The target is the bacterial ribonuclease VapC.

Target sequence: MIGLDTNVLARYYVADTADAESARQREAARRLIDSGAPLAVSKTALLELEWVMRGYYEFDPGRILRALRHLLALPYVEIEDRAAVEAALSHYESGLDFADAMHHAAYRQCRAMATFDDRRFARRAKRMGLTPPVVQPT

Starting binder, a 75-residue minibinder: DRERRRRFMRRRLREYRRLRREGAEYLYTAADRATIRRVLRAVRAGEEPPLNDLHRFGIVMHSTRRQFRRLRAAQ

Here is the predicted structure of the unmutated complex.
């Protein structure tokens, strides 16, 4: 089983001909991911990939979501905590920041997610009816 | 394209300088520091960093700012 780093995933999902090395890496990434070999993708690689597509390539959430769903649909790819990632993608589609969605989904079996971090996140989670509820410790 | 890359680099360097000023450098791993050094060397030489270094630099700046903001929110 081969773990996929963020830059391999980025070369696979985004055509970027910045230089000859990028072109070689894209061909290598395509060969590996299309090989049918057992592959693994971590939650941290997914977080980084989303940011690269949004922060560097300036893709809209719909395009990013299509790429992430395609990756999850590959039959020989094992996704770390697949149930949490699928929940996070659903919330991402509804407009939640992907990192917030991934963090929240990791606690899906808890009574609540406690945070001091962002009243905006807590308010959005309440409006969306997320479970578990997001609370601020007092 | 080249204009997007220039805007990206300007924003990330501004963010890097801000994070340094605010004392966030303790959050960098050894790998993060190596990436930062390579990017800064390329910039000083008037060269464009390799694409993977640009992506990694952006990831490091974003994740460090996010971590630092979370730590400061607990105050």
């Amino acid at each position: 089983m081969i773990g996929l780093d963020t830059n391999v995933l980025a070369r696979y999902y985004v055509a970027d001909t910045a230089d000859a090395e990028s072109a070689r890496q894209r061909e290598a990434a395509r060969r590996l991911i299309d090989s049918g070999a057992p592959l693994a993708v971590s939650k941290t690689a997914l977080l980084e990939l989303e940011w690269v597509m949004r922060g560097y390539y300036e893709f809209d959430p719909g395009r990013i979501l299509r790429a992430l769903r395609h990756l999850l649909a590959l039959p020989y790819v094992e996704i770390e905590d697949r149930a949490a990632v699928e929940a996070a993608l659903s919330h991402y589609e509804s407009g939640l920041d992907f990192a917030d969605a991934m963090h929240h989904a990791a606690y899906r079996q808890c009574r609540a997610m406690a945070t001091f971090d962002d009243r905006r996140f807590a308010r959005r989670a309440k409006r969306m009816g997320l479970t578990p509820p997001v609370v601020q410790p007092t | 394209d080249r204009e997007r890359r220039r805007r990206f680099m300007r924003r990330r360097l501004r963010e890097y300088r801000r994070l340094r000023r605010e004392g966030a450098e303790y959050l960098y791993t050894a790998a993060d520091r190596a990436t930062i050094r390579r990017v800064l060397r390329a910039v000083r030489a008037g060269e464009e960093p390799p694409l993977n270094d640009l992506h990694r630099f952006g990831i490091v700046m974003h994740s460090t700012r996010r971590q630092f903001r979370r730590l400061r929110a607990a105050q």

All structures and outcomes here come from computation, and no affinity has been measured.

The first variant has glutamate in place of the binder's Arg4, which rests against target Tyr57, and glutamine in place of Ile59, which packs against target Glu48, Trp51 and Val52. In this binder, the pair is predicted to reduce binding sharply. No reliable pose emerges. A polar amide may suit the largely nonpolar site at 59 poorly, and Glu4 could repel target Glu58, but the two effects cannot be separated.

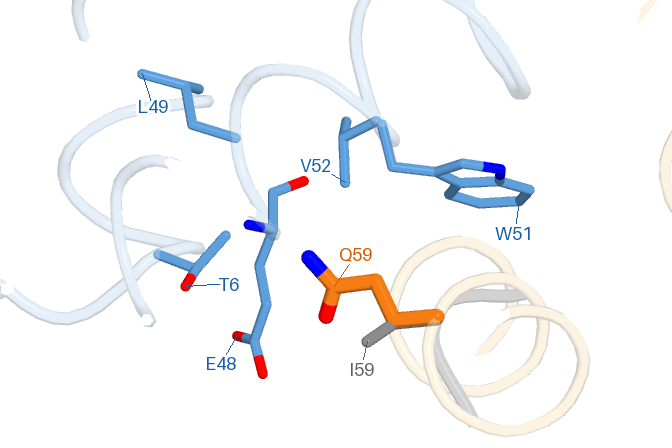
Glutamine in place of Ile59, overlaid on the earlier pose near target Glu48, Trp51 and Val52, with the old side chain gray, the new one orange and target residues blue. Dashes in these pictures mark polar contacts in a single prediction; the text goes by what most predictions agree on, which may be fewer bonds.

Tyrosine in place of Arg4 changes only the residue that lies against target Tyr57. This variant is a weaker predicted binder than the working design, still the starting sequence. Tyr4 packs against target Tyr56 and hydrogen-bonds to its backbone, and binder Arg2 and Arg5 gain contacts. However, binder Arg7 loses its salt bridge to target Glu58, so the first helix may settle less favorably.

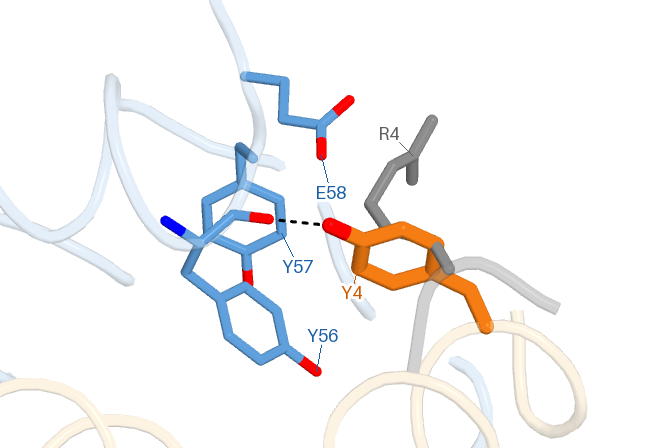
Tyrosine in place of Arg4, with target Tyr56, Tyr57 and Glu58.

Next come asparagine in place of Leu54, which leans on target Tyr56, and histidine in place of Arg66, which forms salt bridges with target Asp97 and Asp100. With these, modelled binding comes out weaker than for the working design. Asn54 still meets Tyr56, but His66 makes no lasting contact. Shorter and mostly uncharged, histidine is probably a poor partner for the aspartates, though Asn54 may also contribute.

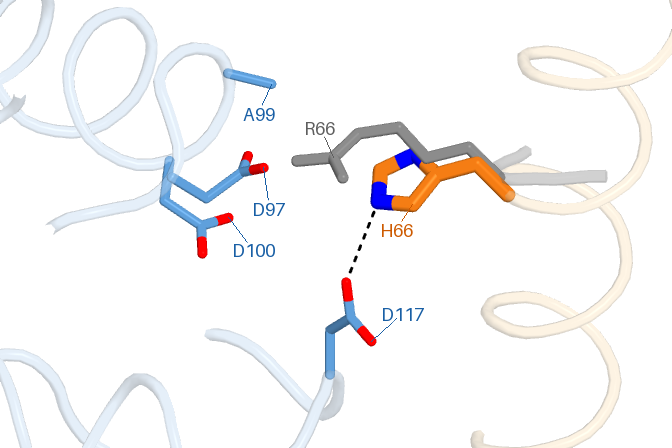
Histidine in place of Arg66, with target Asp97, Ala99, Asp100 and Asp117.

Leucine in place of His62 alters a residue that both packs against target Trp51 and hydrogen-bonds to it. In this variant, the computed association is far weaker than in the working design. Leu62 keeps the packing but cannot make the hydrogen bond, and binder Ile59 loses touch with Trp51. Nonpolar contact alone appears insufficient here.

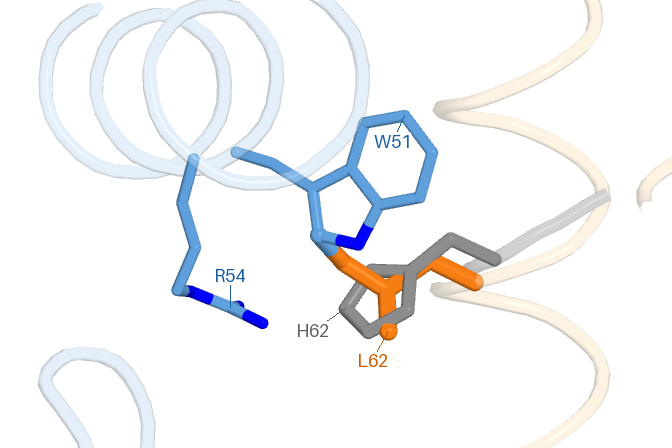
Leucine in place of His62, with target Trp51 and Arg54.

Another variant carries glutamine in place of His55 and valine in place of Ile59. His55 packs against target Val52, Tyr56 and Tyr57 and hydrogen-bonds to Tyr57, while Ile59 touches Glu48, Trp51 and Val52. The pair is expected to leave the binder holding the target more tightly, and this becomes the working design. Gln55 keeps the histidine's contacts and adds a hydrogen bond to target Arg11, while the smaller Val59 retains Glu48 and Trp51. The extra bond is a plausible reason, although neither substitution is tested alone.

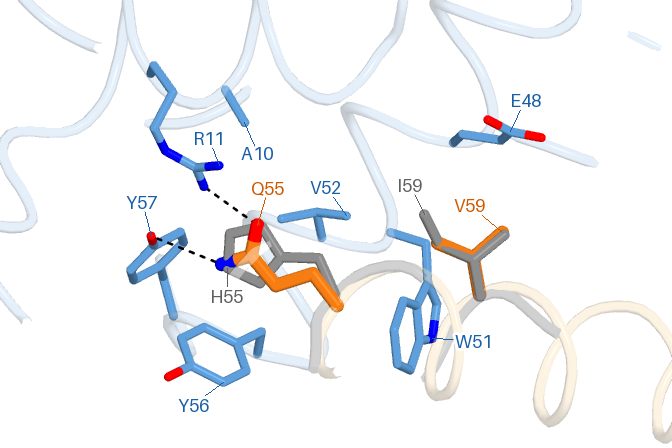
Glutamine in place of His55 and valine in place of Ile59, with target Arg11, Glu48, Trp51, Val52, Tyr56 and Tyr57.

Arginine in place of Gln67 changes a residue with no consistent target contact. Should the binder carry it, predicted affinity holds about steady. Arg67 finds no partner either, which probably explains the indifference, and Gln67 stays.

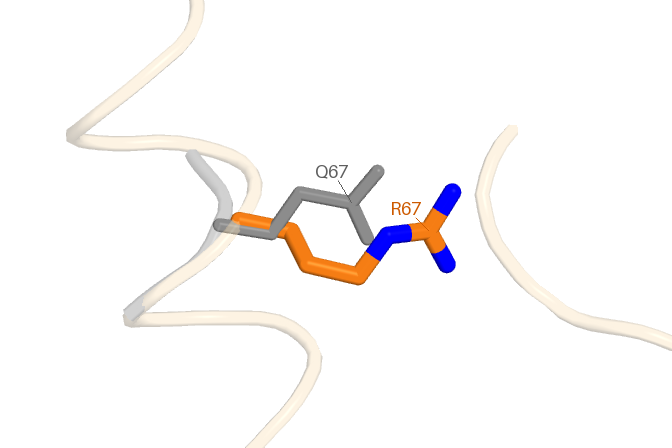
Arginine in place of Gln67, with no target residue near enough to show.

Tyrosine in place of Arg12, which grazes target Trp51, comes with lysine in place of Gln55, which hydrogen-bonds to target Arg11 and Tyr57. In this binder, the substitutions greatly reduce predicted binding. Tyr12 packs against Trp51 and Lys55 keeps the bond to Tyr57, but the lysine brings a positive charge close to Arg11. Binder Leu51 and Asn52 both lose their hold on that arginine, suggesting that repulsion disturbs the whole cluster, though Tyr12 may share responsibility.

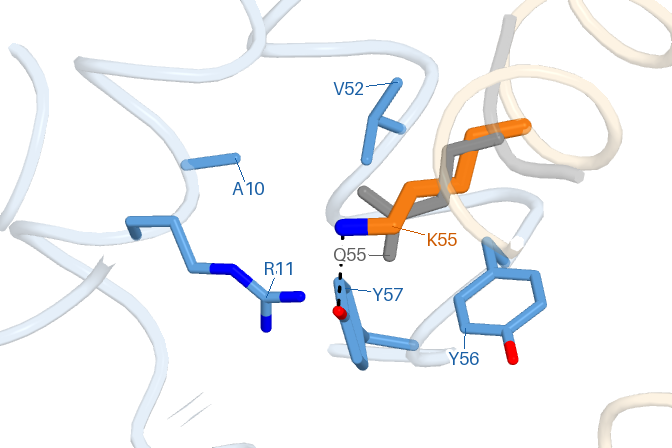
Lysine in place of Gln55, with target Arg11, Val52, Tyr56 and Tyr57.

The next variant has phenylalanine in place of Leu51, which nestles against target Arg11, Asp16 and Tyr56, and glutamate in place of Gln55, the partner of Arg11 and Tyr57. It is modelled as a much weaker binder than the working design, and its placement on the target is uncertain. Although glutamate might seem to complement Arg11, burying a charge among Val52 and the tyrosines could be costly. The larger ring at 51 could equally crowd the site.

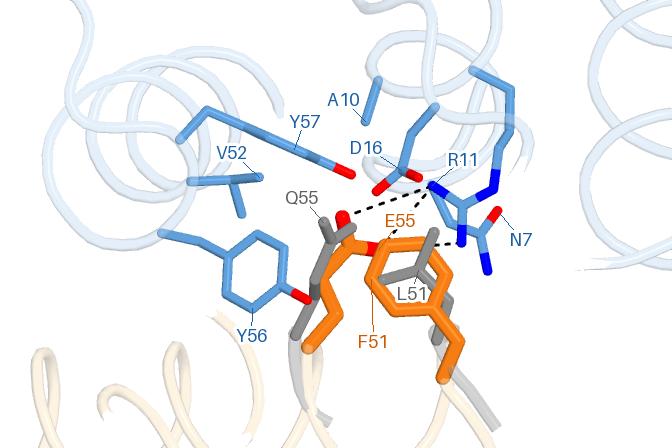
Glutamate in place of Gln55 and phenylalanine in place of Leu51, with target Arg11, Asp16, Val52, Tyr56 and Tyr57.

Alanine in place of Arg4, now only brushing target Tyr56 and Tyr57, accompanies methionine in place of Arg66, which pairs with target Asp97 and Asp100 and touches Ala99. With both, predicted binding comes out weaker than for the working design. Neither new residue keeps a stable contact. As with histidine at 66, losing the charge that faces the aspartates is a likely cause, though again a second substitution is present.

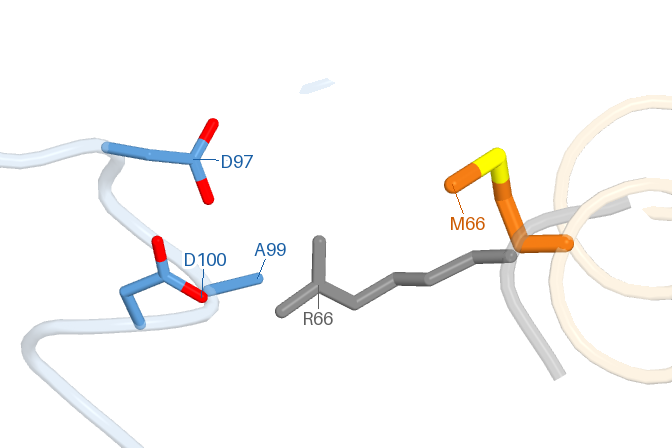
Methionine in place of Arg66, with target Asp97, Ala99 and Asp100.

Phenylalanine in place of Ser63 puts a large ring where the serine makes no regular target contact. In this variant, the computed association is stronger than in the working design, and Phe63 is carried forward. The ring packs against target Leu47, Glu48 and Trp51, and binder Arg70 forms a salt bridge to target Asp100. Phenylalanine probably covers nonpolar surface that serine is too small to reach.

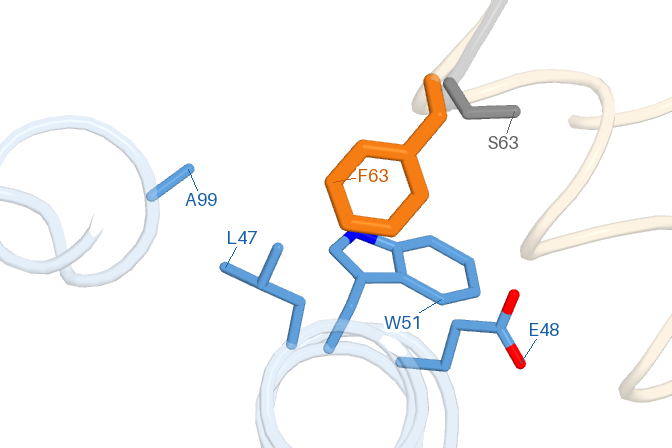
Phenylalanine in place of Ser63, with target Leu47, Glu48, Trp51 and Ala99.

Isoleucine in place of Arg4, which lightly touches target Tyr56 and Tyr57, is combined with glutamate in place of Leu54, which packs against Tyr56. Together they are expected to leave the binder holding the target far less tightly. The model finds no dependable pose. A carboxylate is probably a poor cover for the tyrosine ring, but an effect of Ile4 cannot be excluded.

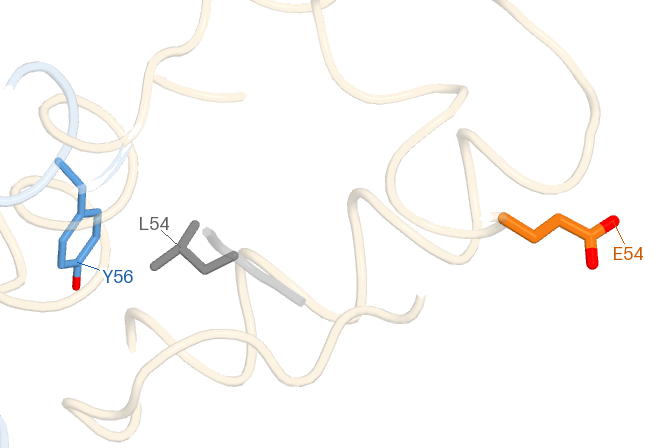
Glutamate in place of Leu54, overlaid on the earlier pose beside target Tyr56.

Serine in place of Asn52 and phenylalanine in place of Leu54 follow. Asn52 touches target Asn7 and hydrogen-bonds to Arg11 and Gln25, while Leu54 sits against Tyr56. Should the binder carry both, predicted affinity falls steeply. Ser52 keeps only the Arg11 bond. Phe54 still packs against Tyr56, but binder Phe8 loses contact with target Gly55. Serine's shorter reach, the added bulk at 54, or both may be responsible.

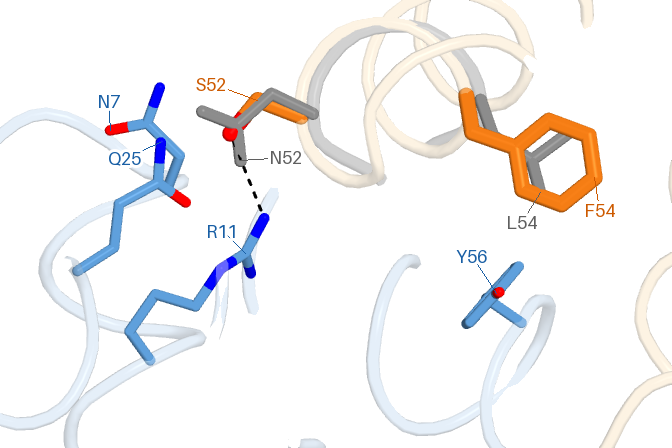
Serine in place of Asn52 and phenylalanine in place of Leu54, with target Asn7, Arg11, Gln25 and Tyr56.

Arginine in place of His62 revisits the hydrogen-bonding partner of target Trp51. In this binder, it is computed to reduce binding substantially. Arg62 packs against Trp51 without the hydrogen bond and lies near the like charge of target Arg54, while binder Phe63 loses its Trp51 contact. Leucine also forfeits that bond, so its loss is a likely common cause, perhaps compounded here by repulsion.

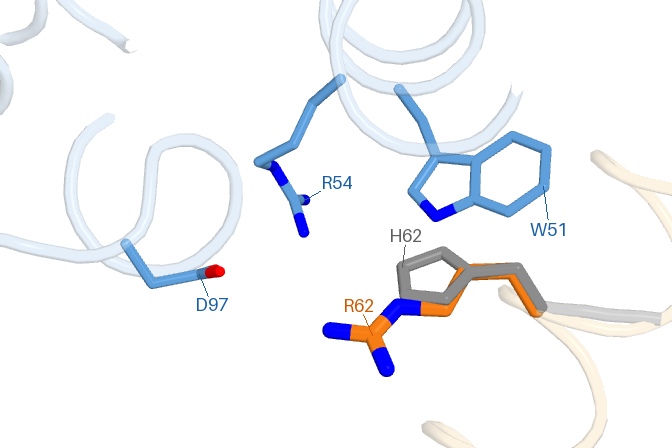
Arginine in place of His62, with target Trp51, Arg54 and Asp97.

Glutamine in place of Leu51, which packs against target Arg11, Asp16 and Tyr56, comes with alanine in place of Asn52, which bonds to Arg11 and Gln25. This variant is a far weaker predicted binder than the working design. Gln51 hydrogen-bonds to target Arg11, Asp16, Ser22, Tyr56 and Tyr57, but Ala52 makes no firm contact and binder Gln55 loses its Arg11 bond. The new hydrogen bonds apparently cannot make up for the lost leucine packing and asparagine network.

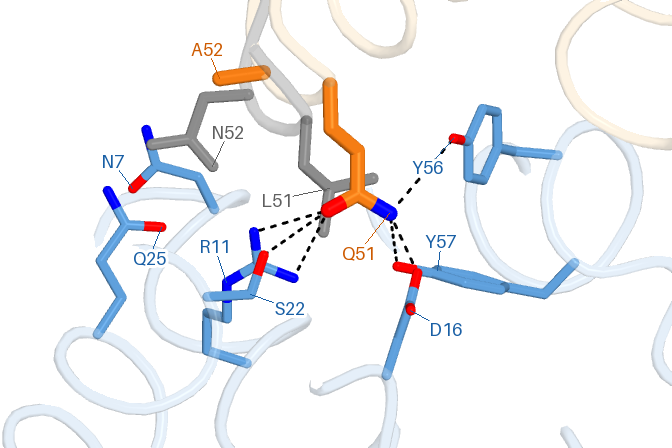
Glutamine in place of Leu51 and alanine in place of Asn52, with target Asn7, Arg11, Asp16, Ser22, Gln25, Tyr56 and Tyr57.

Methionine in place of Arg56 changes the binder's salt-bridge partner for target Glu48. With it, modelled binding comes out about equal to the working design, which is retained. Met56 only grazes Glu48, suggesting that this salt bridge contributes little overall.

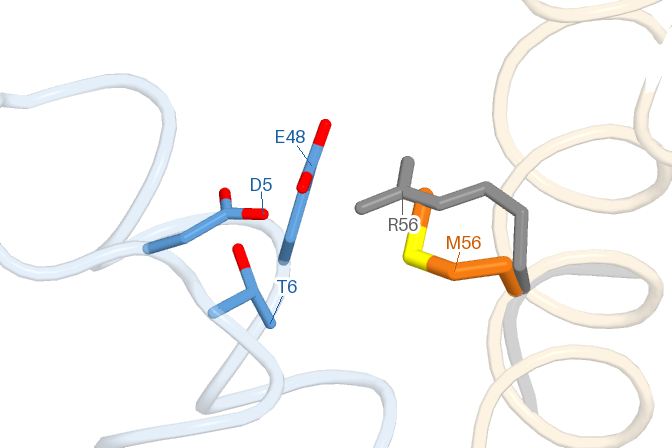
Methionine in place of Arg56, with target Asp5, Thr6 and Glu48.

Methionine in place of Arg56, the Glu48 partner, is also tried together with methionine in place of Arg12, which skims target Trp51. In this variant, the predicted association is stronger than in the working design, and both are kept. The methionines only brush Glu48 and Trp51, respectively. Binder Arg5 gains a salt bridge to target Asp16, while Arg66 and Arg70 lose theirs to Asp97 and Asp100. Since Met56 alone changes little, the gain points to Met12 or the combination, but the contacts do not explain it.

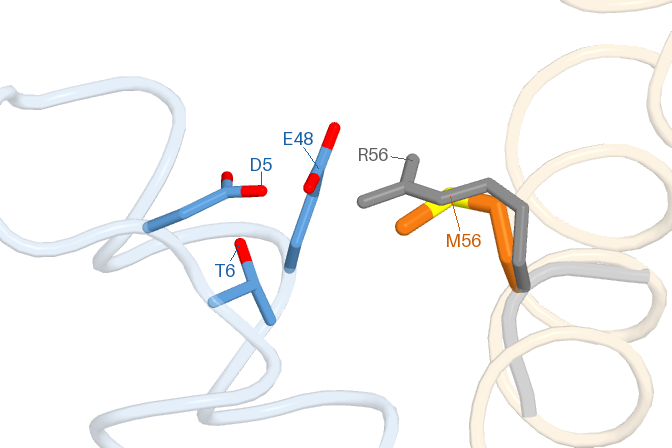
Methionine in place of Arg56, with target Asp5, Thr6 and Glu48.

That variant is the best overall, with a confidently modelled interface and far better predicted binding than the start. It carries Met12, Gln55, Met56, Val59 and Phe63.

Final binder: DRERRRRFMRRMLREYRRLRREGAEYLYTAADRATIRRVLRAVRAGEEPPLNDLQMFGVVMHFTRRQFRRLRAAQ

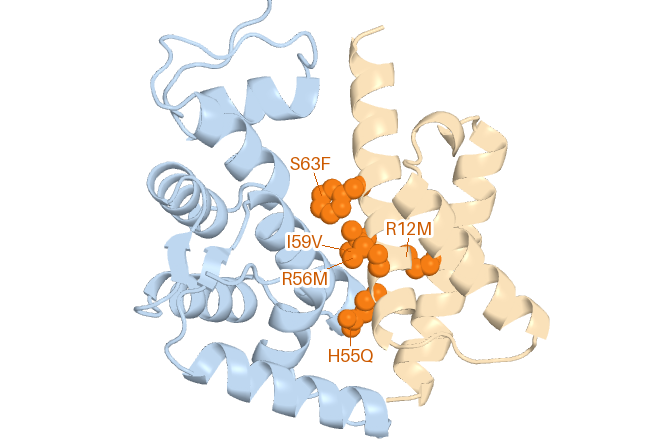
The final complex, with the target pale blue, the binder pale orange and side chains that differ from the start as orange spheres.

The predictions favor a binder that covers target Trp51 and Tyr56 with well-fitted nonpolar side chains: Phe8 against both, Leu51 and Leu54 against Tyr56, and Val59 and Phe63 against Trp51. Binder His62 supplies a hydrogen bond to Trp51 that neither leucine nor arginine reproduces. Around target Arg11, the preference is for neutral amides, with binder Asn52 also reaching Gln25 and Gln55 reaching Tyr57. At the edges, binder Arg5, Arg66 and Arg70 meet target aspartates, whereas the salt bridge from position 56 appears dispensable.

The predictions argue against replacing His62 and against tyrosine at binder position 4. With less certainty, because these substitutions come in pairs, they also disfavor either charge at 55, shorter side chains at 52, polar or bulkier residues at 51 and 54, a polar residue at 59, and giving up the arginine at 66.